# Mutating an antibody Fv against a bacterial protein

Target, a carboxymuconolactone decarboxylase family protein from Roseovarius indicus: MSEKHDAGMAVRRRVLGEAHVDRAEAAKTPLDAPFQEMITEGAWGTVWASDAISLRERSMLTLALLAATGNFEEIPMHIRATARTGASARDVAEAFQHVAV

Starting Fv (heavy chain H: and light chain L:, each numbered sequentially): VH: QVQLQQSRAELARPGASVKMSCKASGYKFLRYSIQWVKQRPGQALEWIGYILAHNNESKNNQKFKDKATLTADKSSSTAYMQLSSLTSDDSAVYYCARHDSKNSYWGQGTTLTVSS VL: DIVLTQSPAILSVTPGDSVSLSCRASQSVEDELHWYQQRSHESPRLLITYANKLASGIPSRFSGNGSGTDFTLNINSVETEDFGMYFCQQSFSIIQTFGGGTKLEIK

In silico complex, binder last:
């Protein structure tokens, strides 16, 4: 596995929690494993692993994008992740207000 | 076998700094964070923070924000903690740990004694 | 910080007794509550993860229950190797915390 994959996994554990990551890894199938590897490297190992903006800011952006694109099923997971990323309830509300305008 | 090997006991003077190490083996070092914990004699465990080795990103409890600096060297699979401006309150055993959802792997602890 | 309050502070028992140790969180931590054992001069050892899951290699006389704010560690038929300190830890927040501990000592 690449360094980018490994870094992505470490970040993913910090943002989503150990149990979530372990369940997701155990649930991979041969059919979806290549996609999951791409997401781990791309989303987690590239975007989330960058320190250009804070984890708090990334949570706010992610929630706004999920809402704006209609990917509502992912929103609860990322709301729970705010406990680790440091985005407050007010931060989340402000992000969603941006989507509404 | 996952192992965390910590550096030997340190003796330091008030006002000095010390840097202790935690060498990891038996797993993909970049794949997991390393967490640090303090324990004064006869006292509870105190969570200090974690370090992500790929970019040296860390997050500390506010109590340790200006006390502990967490770093890692991915080429040697080693995490470091530097304690600055030492006082007698810093005398403790310090542990490094790596967790997943079913297991917890701890170093043997590094004892720091700060005396005048 | 999420405060974890453990009680009792000290629990004196005879080997063979069954005991329960309490951990109360200042706010909900869902199921992200973990229990550790620490014998004298040793590193902590994970007993229970995620409130009620037995960690690898831990005897079945240990069990955990609870969710939200109230959690219990149970030790069925205490053995001499069980004396020592017990700590709870939450991983719900990015800033994790430990409880103050319960000392399990021989009566």
């Amino acid at each position: 596995m690449s360094e980018k994959h490994d870094a992505g996994m470490a970040v993913r554990r910090r943002v989503l929690g150990e149990a979530h990551v372990d369940r997701a890894e155990a649930a991979k199938t041969p059919l979806d494993a290549p996609f999951q590897e791409m997401i781990t490297e791309g989303a987690w190992g590239t975007v989330w692993a960058s320190d250009a903006i804070s984890l708090r800011e990334r949570s706010m952006l992610t929630l706004a994008l999920l809402a704006a694109t209609g990917n509502f099923e992912e929103i609860p997971m990322h709301i729970r992740a705010t406990a680790r990323t440091g985005a407050s309830a007010r931060d989340v509300a402000e992000a969603f207000q941006h989507v509404a305008v | 076998q996952v192992q965390l090997q910590q550096s030997r006991a340190e003796l330091a003077r008030p006002g000095a700094s010390v840097k202790m190490s935690c060498k990891a083996s038996g797993y993909k070092f970049l794949r997991y964070s390393i967490q640090w914990v303090k324990q004064r004699p006869g006292q509870a465990l105190e969570w200090i923070g974690y370090i992500l080795a790929h970019n040296n990103e860390s997050k500390n409890n506010q109590k340790f924000k200006d006390k502990a600096t967490l770093t890692a060297d991915k080429s040697s699979s080693t995490a470091y903690m530097q304690l600055s401006s030492l006082t007698s309150d810093d005398s403790a055993v310090y542990y490094c740990a790596r967790h997943d959802s079913k297991n917890s792997y701890w170093g043997q602890g590094t004892t720091l004694t700060v005396s005048s | 910080d999420i405060v974890l309050t453990q009680s009792p502070a000290i629990l004196s028992v005879t080997p063979g007794d069954s005991v329960s140790l309490s951990c109360r969180a200042s706010q909900s931590v869902e199921d992200e509550l973990h229990w550790y054992q620490q014998r004298s001069h040793e590193s902590p050892r994970l007993l229970i993860t995620y409130a009620n899951k037995l960690a690898s290699g831990i005897p079945s006389r240990f069990s955990g229950n609870g969710s939200g704010t109230d959690f219990t560690l149970n030790i069925n038929s205490v053995e001499t190797e069980d004396f020592g300190m017990y700590f709870c830890q939450q991983s719900f927040s990015i800033i994790q915390t430990f409880g103050g501990g319960t000392k399990l000592e021989i009566k």

Binding was never measured; all structures and outcomes here are computed predictions.

## Trial 1

The mutations are H:Arg31 to Val, H:His99 to Tyr, H:Asp100 to Gln and L:Ser91 to Asp. H:Arg31 salt-bridges target Asp6, while the others lie near target Glu18, Asp22 and Arg84, respectively. How does binding respond?

Result: Predicted binding is impaired, so the starting design remains the incumbent. No reliable pose emerges. Losing the salt bridge may matter, but four simultaneous mutations obscure the cause.

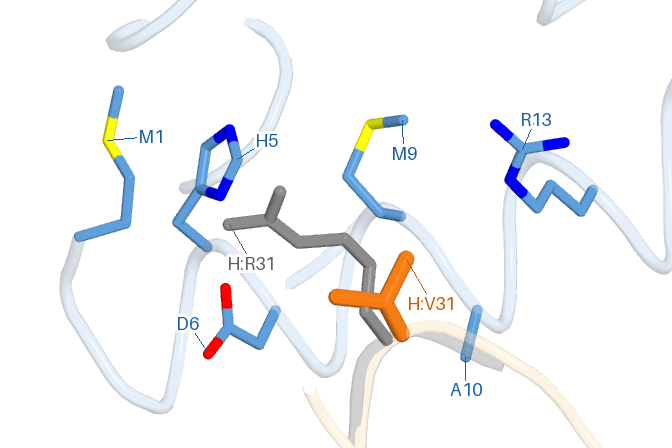
H:Arg31 to Val near target Asp6 and Met9, with the old side chain gray, the new one orange and target residues blue. Throughout, dashed lines are the polar contacts of just the one model drawn; the text goes by what most predictions agree on, which may be fewer bonds.

## Trial 2

This trial combines H:Arg31 to His, H:His54 to Phe, L:Glu30 to Gln and L:Ile94 to Met. The original residues respectively salt-bridge target Asp6, hydrogen-bond to Ala49, graze Arg80 and rest against Arg84. Does the variant bind worse than the incumbent?

Result: Yes, it is predicted to be far worse. Its placement is uncertain, though it shares the loss of H:Arg31 with Trial 1.

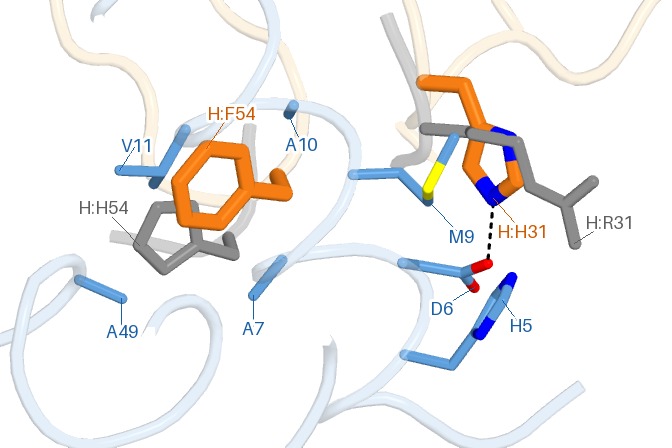
H:Arg31 to His and H:His54 to Phe near target Asp6, Ala7 and Ala49.

## Trial 3

H:Tyr32 lies against target Arg13. Does H:Tyr32 to Glu compromise binding?

Result: Yes, severely, according to the prediction. There is no dependable pose to inspect. Although glutamate complements arginine's charge, the ring's broad packing surface may matter more.

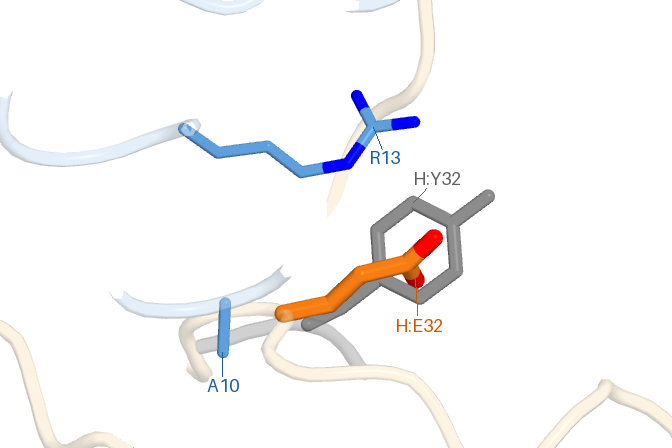
H:Tyr32 to Glu, overlaid on the earlier design's pose, near target Ala10 and Arg13.

## Trial 4

H:Ser104 makes no consistent target contact. What does H:Ser104 to Ala do to binding?

Result: Modelled binding is essentially unchanged, and the incumbent stays. Alanine does not engage the target either, so the hydroxyl seems dispensable.

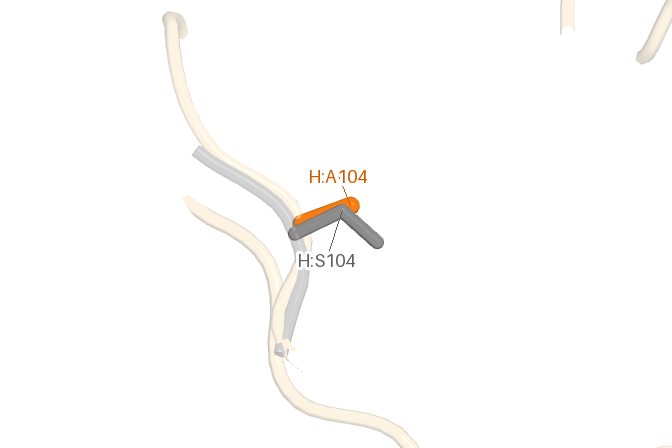
H:Ser104 to Ala, with no target residue close enough to draw.

## Trial 5

Besides salt-bridging target Asp6, H:Arg31 touches Met9 and shares a backbone hydrogen bond with Ala10. Is the H:Arg31 to Tyr variant a worse binder?

Result: Yes, it is computed to be much worse, with no trustworthy pose. This lone mutation shows that the position matters, probably because arginine's long, positive side chain suits the acidic Asp6.

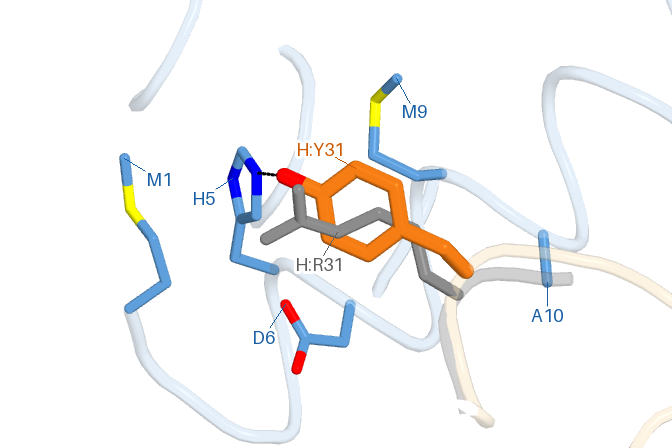
H:Arg31 to Tyr near target Asp6, Met9 and Ala10.

## Trial 6

H:Ser33 hydrogen-bonds to target Arg14. Does H:Ser33 to Glu compromise binding?

Result: No, it is a predicted improvement and becomes the incumbent. Glutamate forms a salt bridge with Arg14, which apparently outweighs the loss of H:Leu52's packing against that arginine.

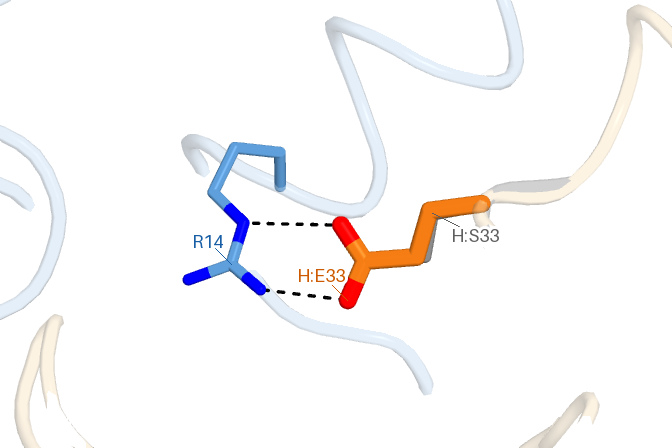
H:Ser33 to Glu beside target Arg14.

## Trial 7

The mutations are H:Arg31 to Leu, H:Tyr32 to Lys, L:Glu30 to Asp and L:Glu32 to Gln. The originals respectively salt-bridge target Asp6, hydrogen-bond to Arg13, brush Arg80 and salt-bridge Arg84. Characterise the binding outcome.

Result: Binding is expected to weaken. H:Leu31 keeps the packing but loses the salt bridge and backbone hydrogen bond. H:Lys32 pairs with target Glu18 yet sits against the positive Arg13. L:Gln32 only hydrogen-bonds to Arg84, L:Asp30 has no stable contact, and H:Ser101 loses some of its contacts. Poorer charge matching plausibly contributes.

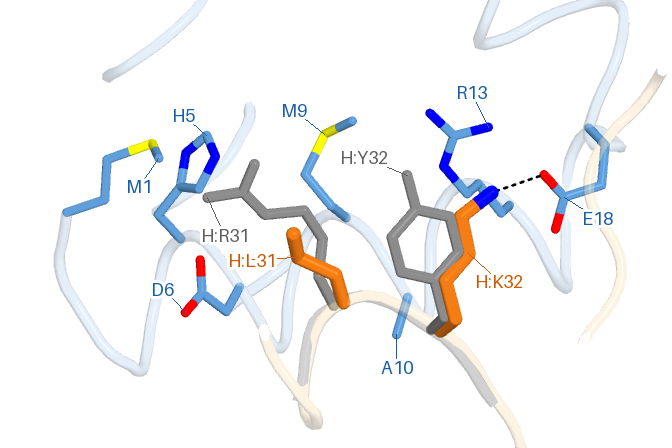
H:Arg31 to Leu and H:Tyr32 to Lys near target Asp6, Arg13 and Glu18.

## Trial 8

H:Glu57 grazes target Leu55, and H:Asp100 sits near the similarly negative target Asp22. Is a variant with H:Glu57 to Gln and H:Asp100 to Thr worse at binding?

Result: No, it is modelled as better, and both mutations carry forward. H:Gln57 lightly touches target Ala49, Asp51 and Leu55, while H:Thr100 skims Glu18 and Asp22. Removing negative charges near target acids probably eases repulsion, though neither mutation is tested alone. H:Tyr32 loses its hydrogen bond to Arg13.

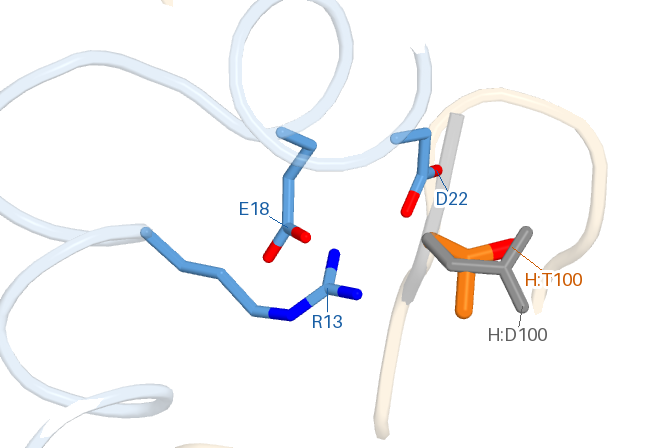
H:Asp100 to Thr near target Arg13, Glu18 and Asp22.

## Trial 9

L:Tyr50 rests on target Ala19 and hydrogen-bonds to its backbone. Does L:Tyr50 to Asn compromise binding?

Result: No, its predicted binding roughly matches that of the incumbent, which stays. The smaller asparagine scarcely reaches Ala19, suggesting that these contacts add little.

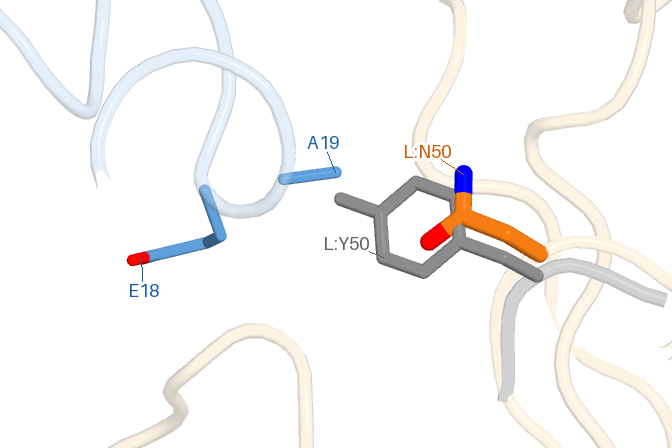
L:Tyr50 to Asn near target Glu18 and Ala19.

## Trial 10

H:Arg31 engages target Asp6, Met9 and Ala10, while H:His54 contacts Ala7 and Ala49. How do H:Arg31 to Thr and H:His54 to Leu affect binding?

Result: Computed binding is greatly impaired. H:Thr31 retains only packing against Asp6, and H:Leu54 touches target Glu3 and Ala7 but loses Ala49. Contacts gained elsewhere do not compensate. Given Trial 5, the missing arginine is the leading suspect.

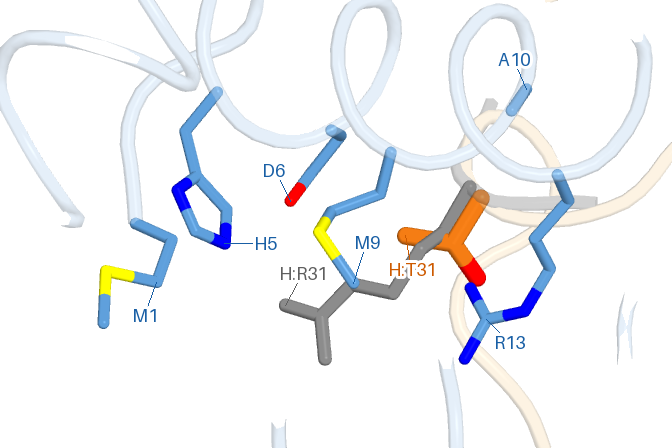
H:Arg31 to Thr near target Asp6, Met9 and Ala10.

## Trial 11

This trial makes H:Leu30 to Ile, H:Arg31 to Gln, H:Glu33 to Arg and L:Phe92 to Tyr. The originals respectively touch target Glu3, salt-bridge Asp6, salt-bridge Arg14 and lean on Ala83. Does the variant bind worse?

Result: Yes, far worse in the prediction, and its pose is unresolved. Removing two salt-bridging partners and putting a positive charge near Arg14 are likely causes.

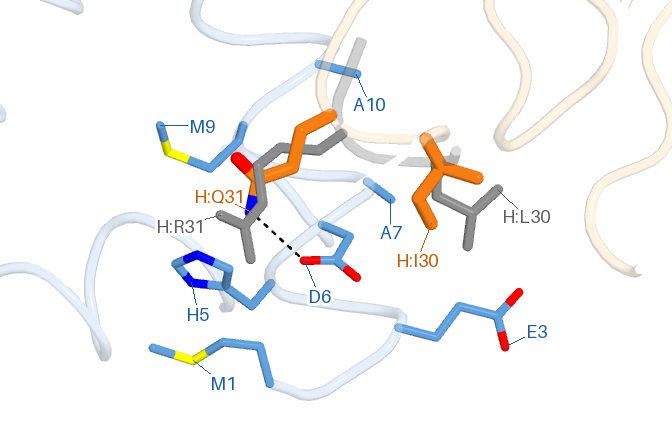
H:Arg31 to Gln and H:Leu30 to Ile near target Glu3, Asp6 and Met9.

## Trial 12

L:Gln96 only brushes target Arg14. Does L:Gln96 to Glu compromise binding?

Result: No, modelled binding is about the same, and the mutation is not kept. Glutamate salt-bridges Arg14, perhaps adding little because H:Glu33 already pairs with that charge.

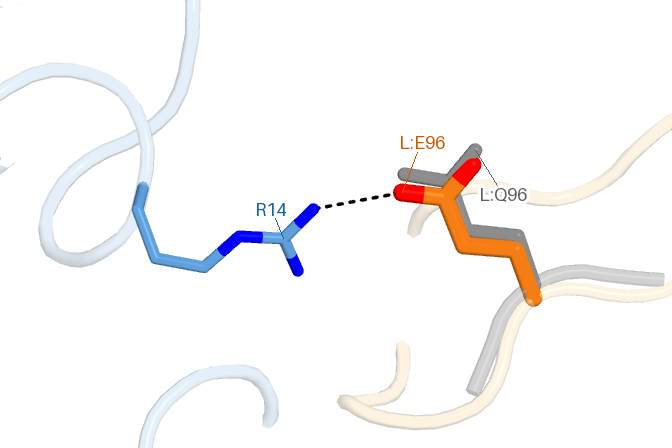
L:Gln96 to Glu beside target Arg14.

## Trial 13

L:Ile94 lies against target Arg84 and shares a backbone hydrogen bond with Ala83. Characterise the outcome of L:Ile94 to Glu.

Result: Predicted binding improves, giving a new incumbent. The contacts stay the same and so do not explain the gain. General attraction to Arg84 is possible, although no salt bridge appears.

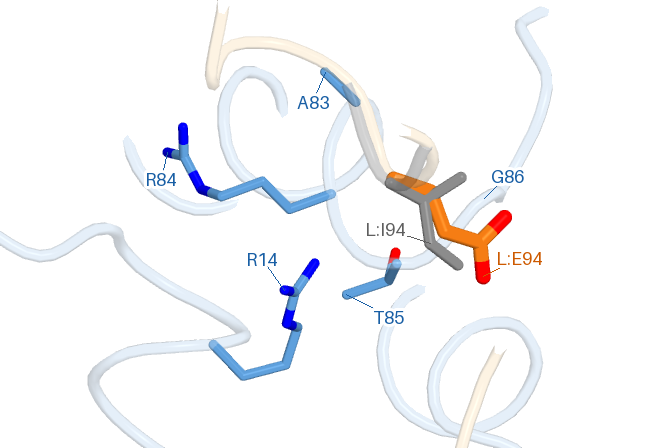
L:Ile94 to Glu near target Arg14, Ala83 and Arg84.

## Trial 14

With L:Glu94 in place, L:Gln96 still just grazes target Arg14. Is the L:Gln96 to Glu variant worse than this incumbent?

Result: No, they are predicted to be comparable, and the incumbent stays. The Arg14 salt bridge forms again and still seems redundant.

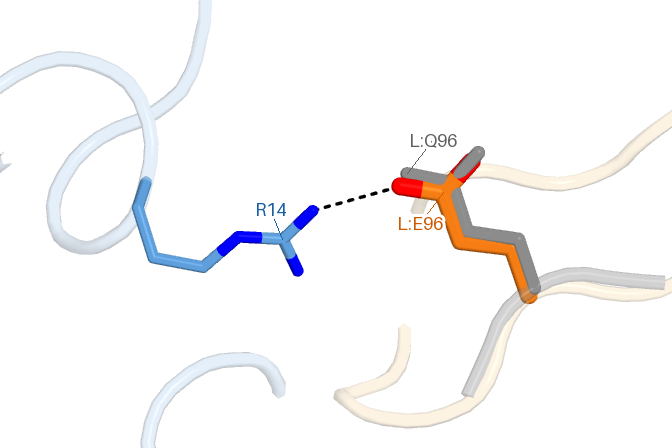
L:Gln96 to Glu next to target Arg14.

## Trial 15

The mutations are H:His54 to Phe, H:Asn55 to Ser, L:Glu32 to Val and L:Gln96 to Glu. Both original heavy-chain residues hydrogen-bond to target Ala49's backbone, L:Glu32 salt-bridges Arg84, and L:Gln96 skims Arg14. Does the combination compromise binding?

Result: No, it is a computed improvement, and all four are kept. H:Phe54 packs against target Glu3 and Ala7, and H:Ser55 against Ala49 and Ser50, without the old hydrogen bonds. Nearby, H:Gln57 gains hydrogen bonds to the backbone of target Trp48 and Ser50, and H:Leu52 meets Val11. L:Val32 loses Arg84, while L:Glu96 salt-bridges Arg14. A better-seated CDR-H2 loop may explain the gain, but no single mutation can take the credit.

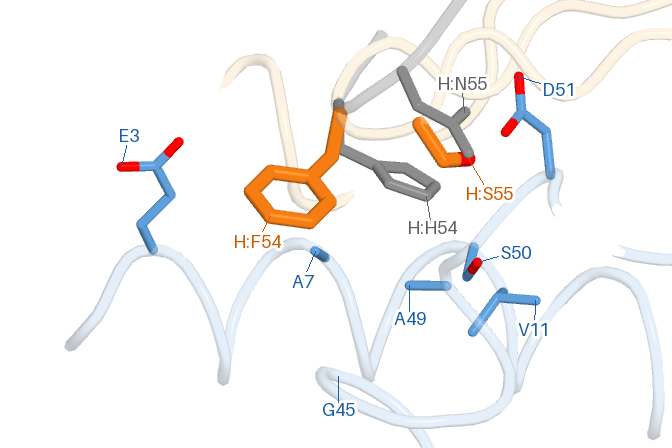
H:His54 to Phe and H:Asn55 to Ser near target Glu3, Ala7, Ala49 and Ser50.

## What the predictions favor

The best design, from Trial 15, is predicted to bind far better than the start: VH: QVQLQQSRAELARPGASVKMSCKASGYKFLRYEIQWVKQRPGQALEWIGYILAFSNQSKNNQKFKDKATLTADKSSSTAYMQLSSLTSDDSAVYYCARHTSKNSYWGQGTTLTVSS VL: DIVLTQSPAILSVTPGDSVSLSCRASQSVEDVLHWYQQRSHESPRLLITYANKLASGIPSRFSGNGSGTDFTLNINSVETEDFGMYFCQQSFSEIETFGGGTKLEIK

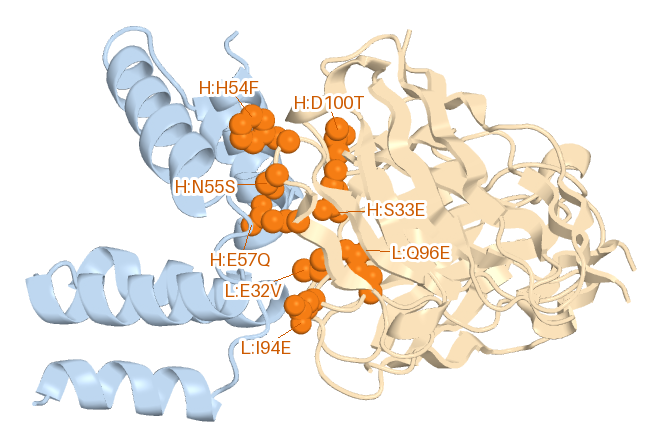
The final complex, with the target pale blue, the binder pale orange and side chains that differ from the start as orange spheres.

The predictions favor a CDR-H1 matched to the target's helical face: arginine at H:31 for Asp6, tyrosine at H:32 against Arg13, and glutamate at H:33 for Arg14. They also favor glutamate at L:94, beside target Arg84.

Support for neutral polar residues at H:57 and H:100, an aromatic ring at H:54 and a small side chain at H:55 comes only from combined mutations. H:Lys74 and H:Ser101 contact target Glu3 and Asp22, respectively, but are never varied.

Avoid replacing H:Arg31, since every variant lacking it fares worse, and avoid placing like charges beside target Arg13, Arg14 or Asp22. Opposite charge alone is not enough: glutamate sharply lowers predicted binding at H:32 and, by itself, changes little at L:96.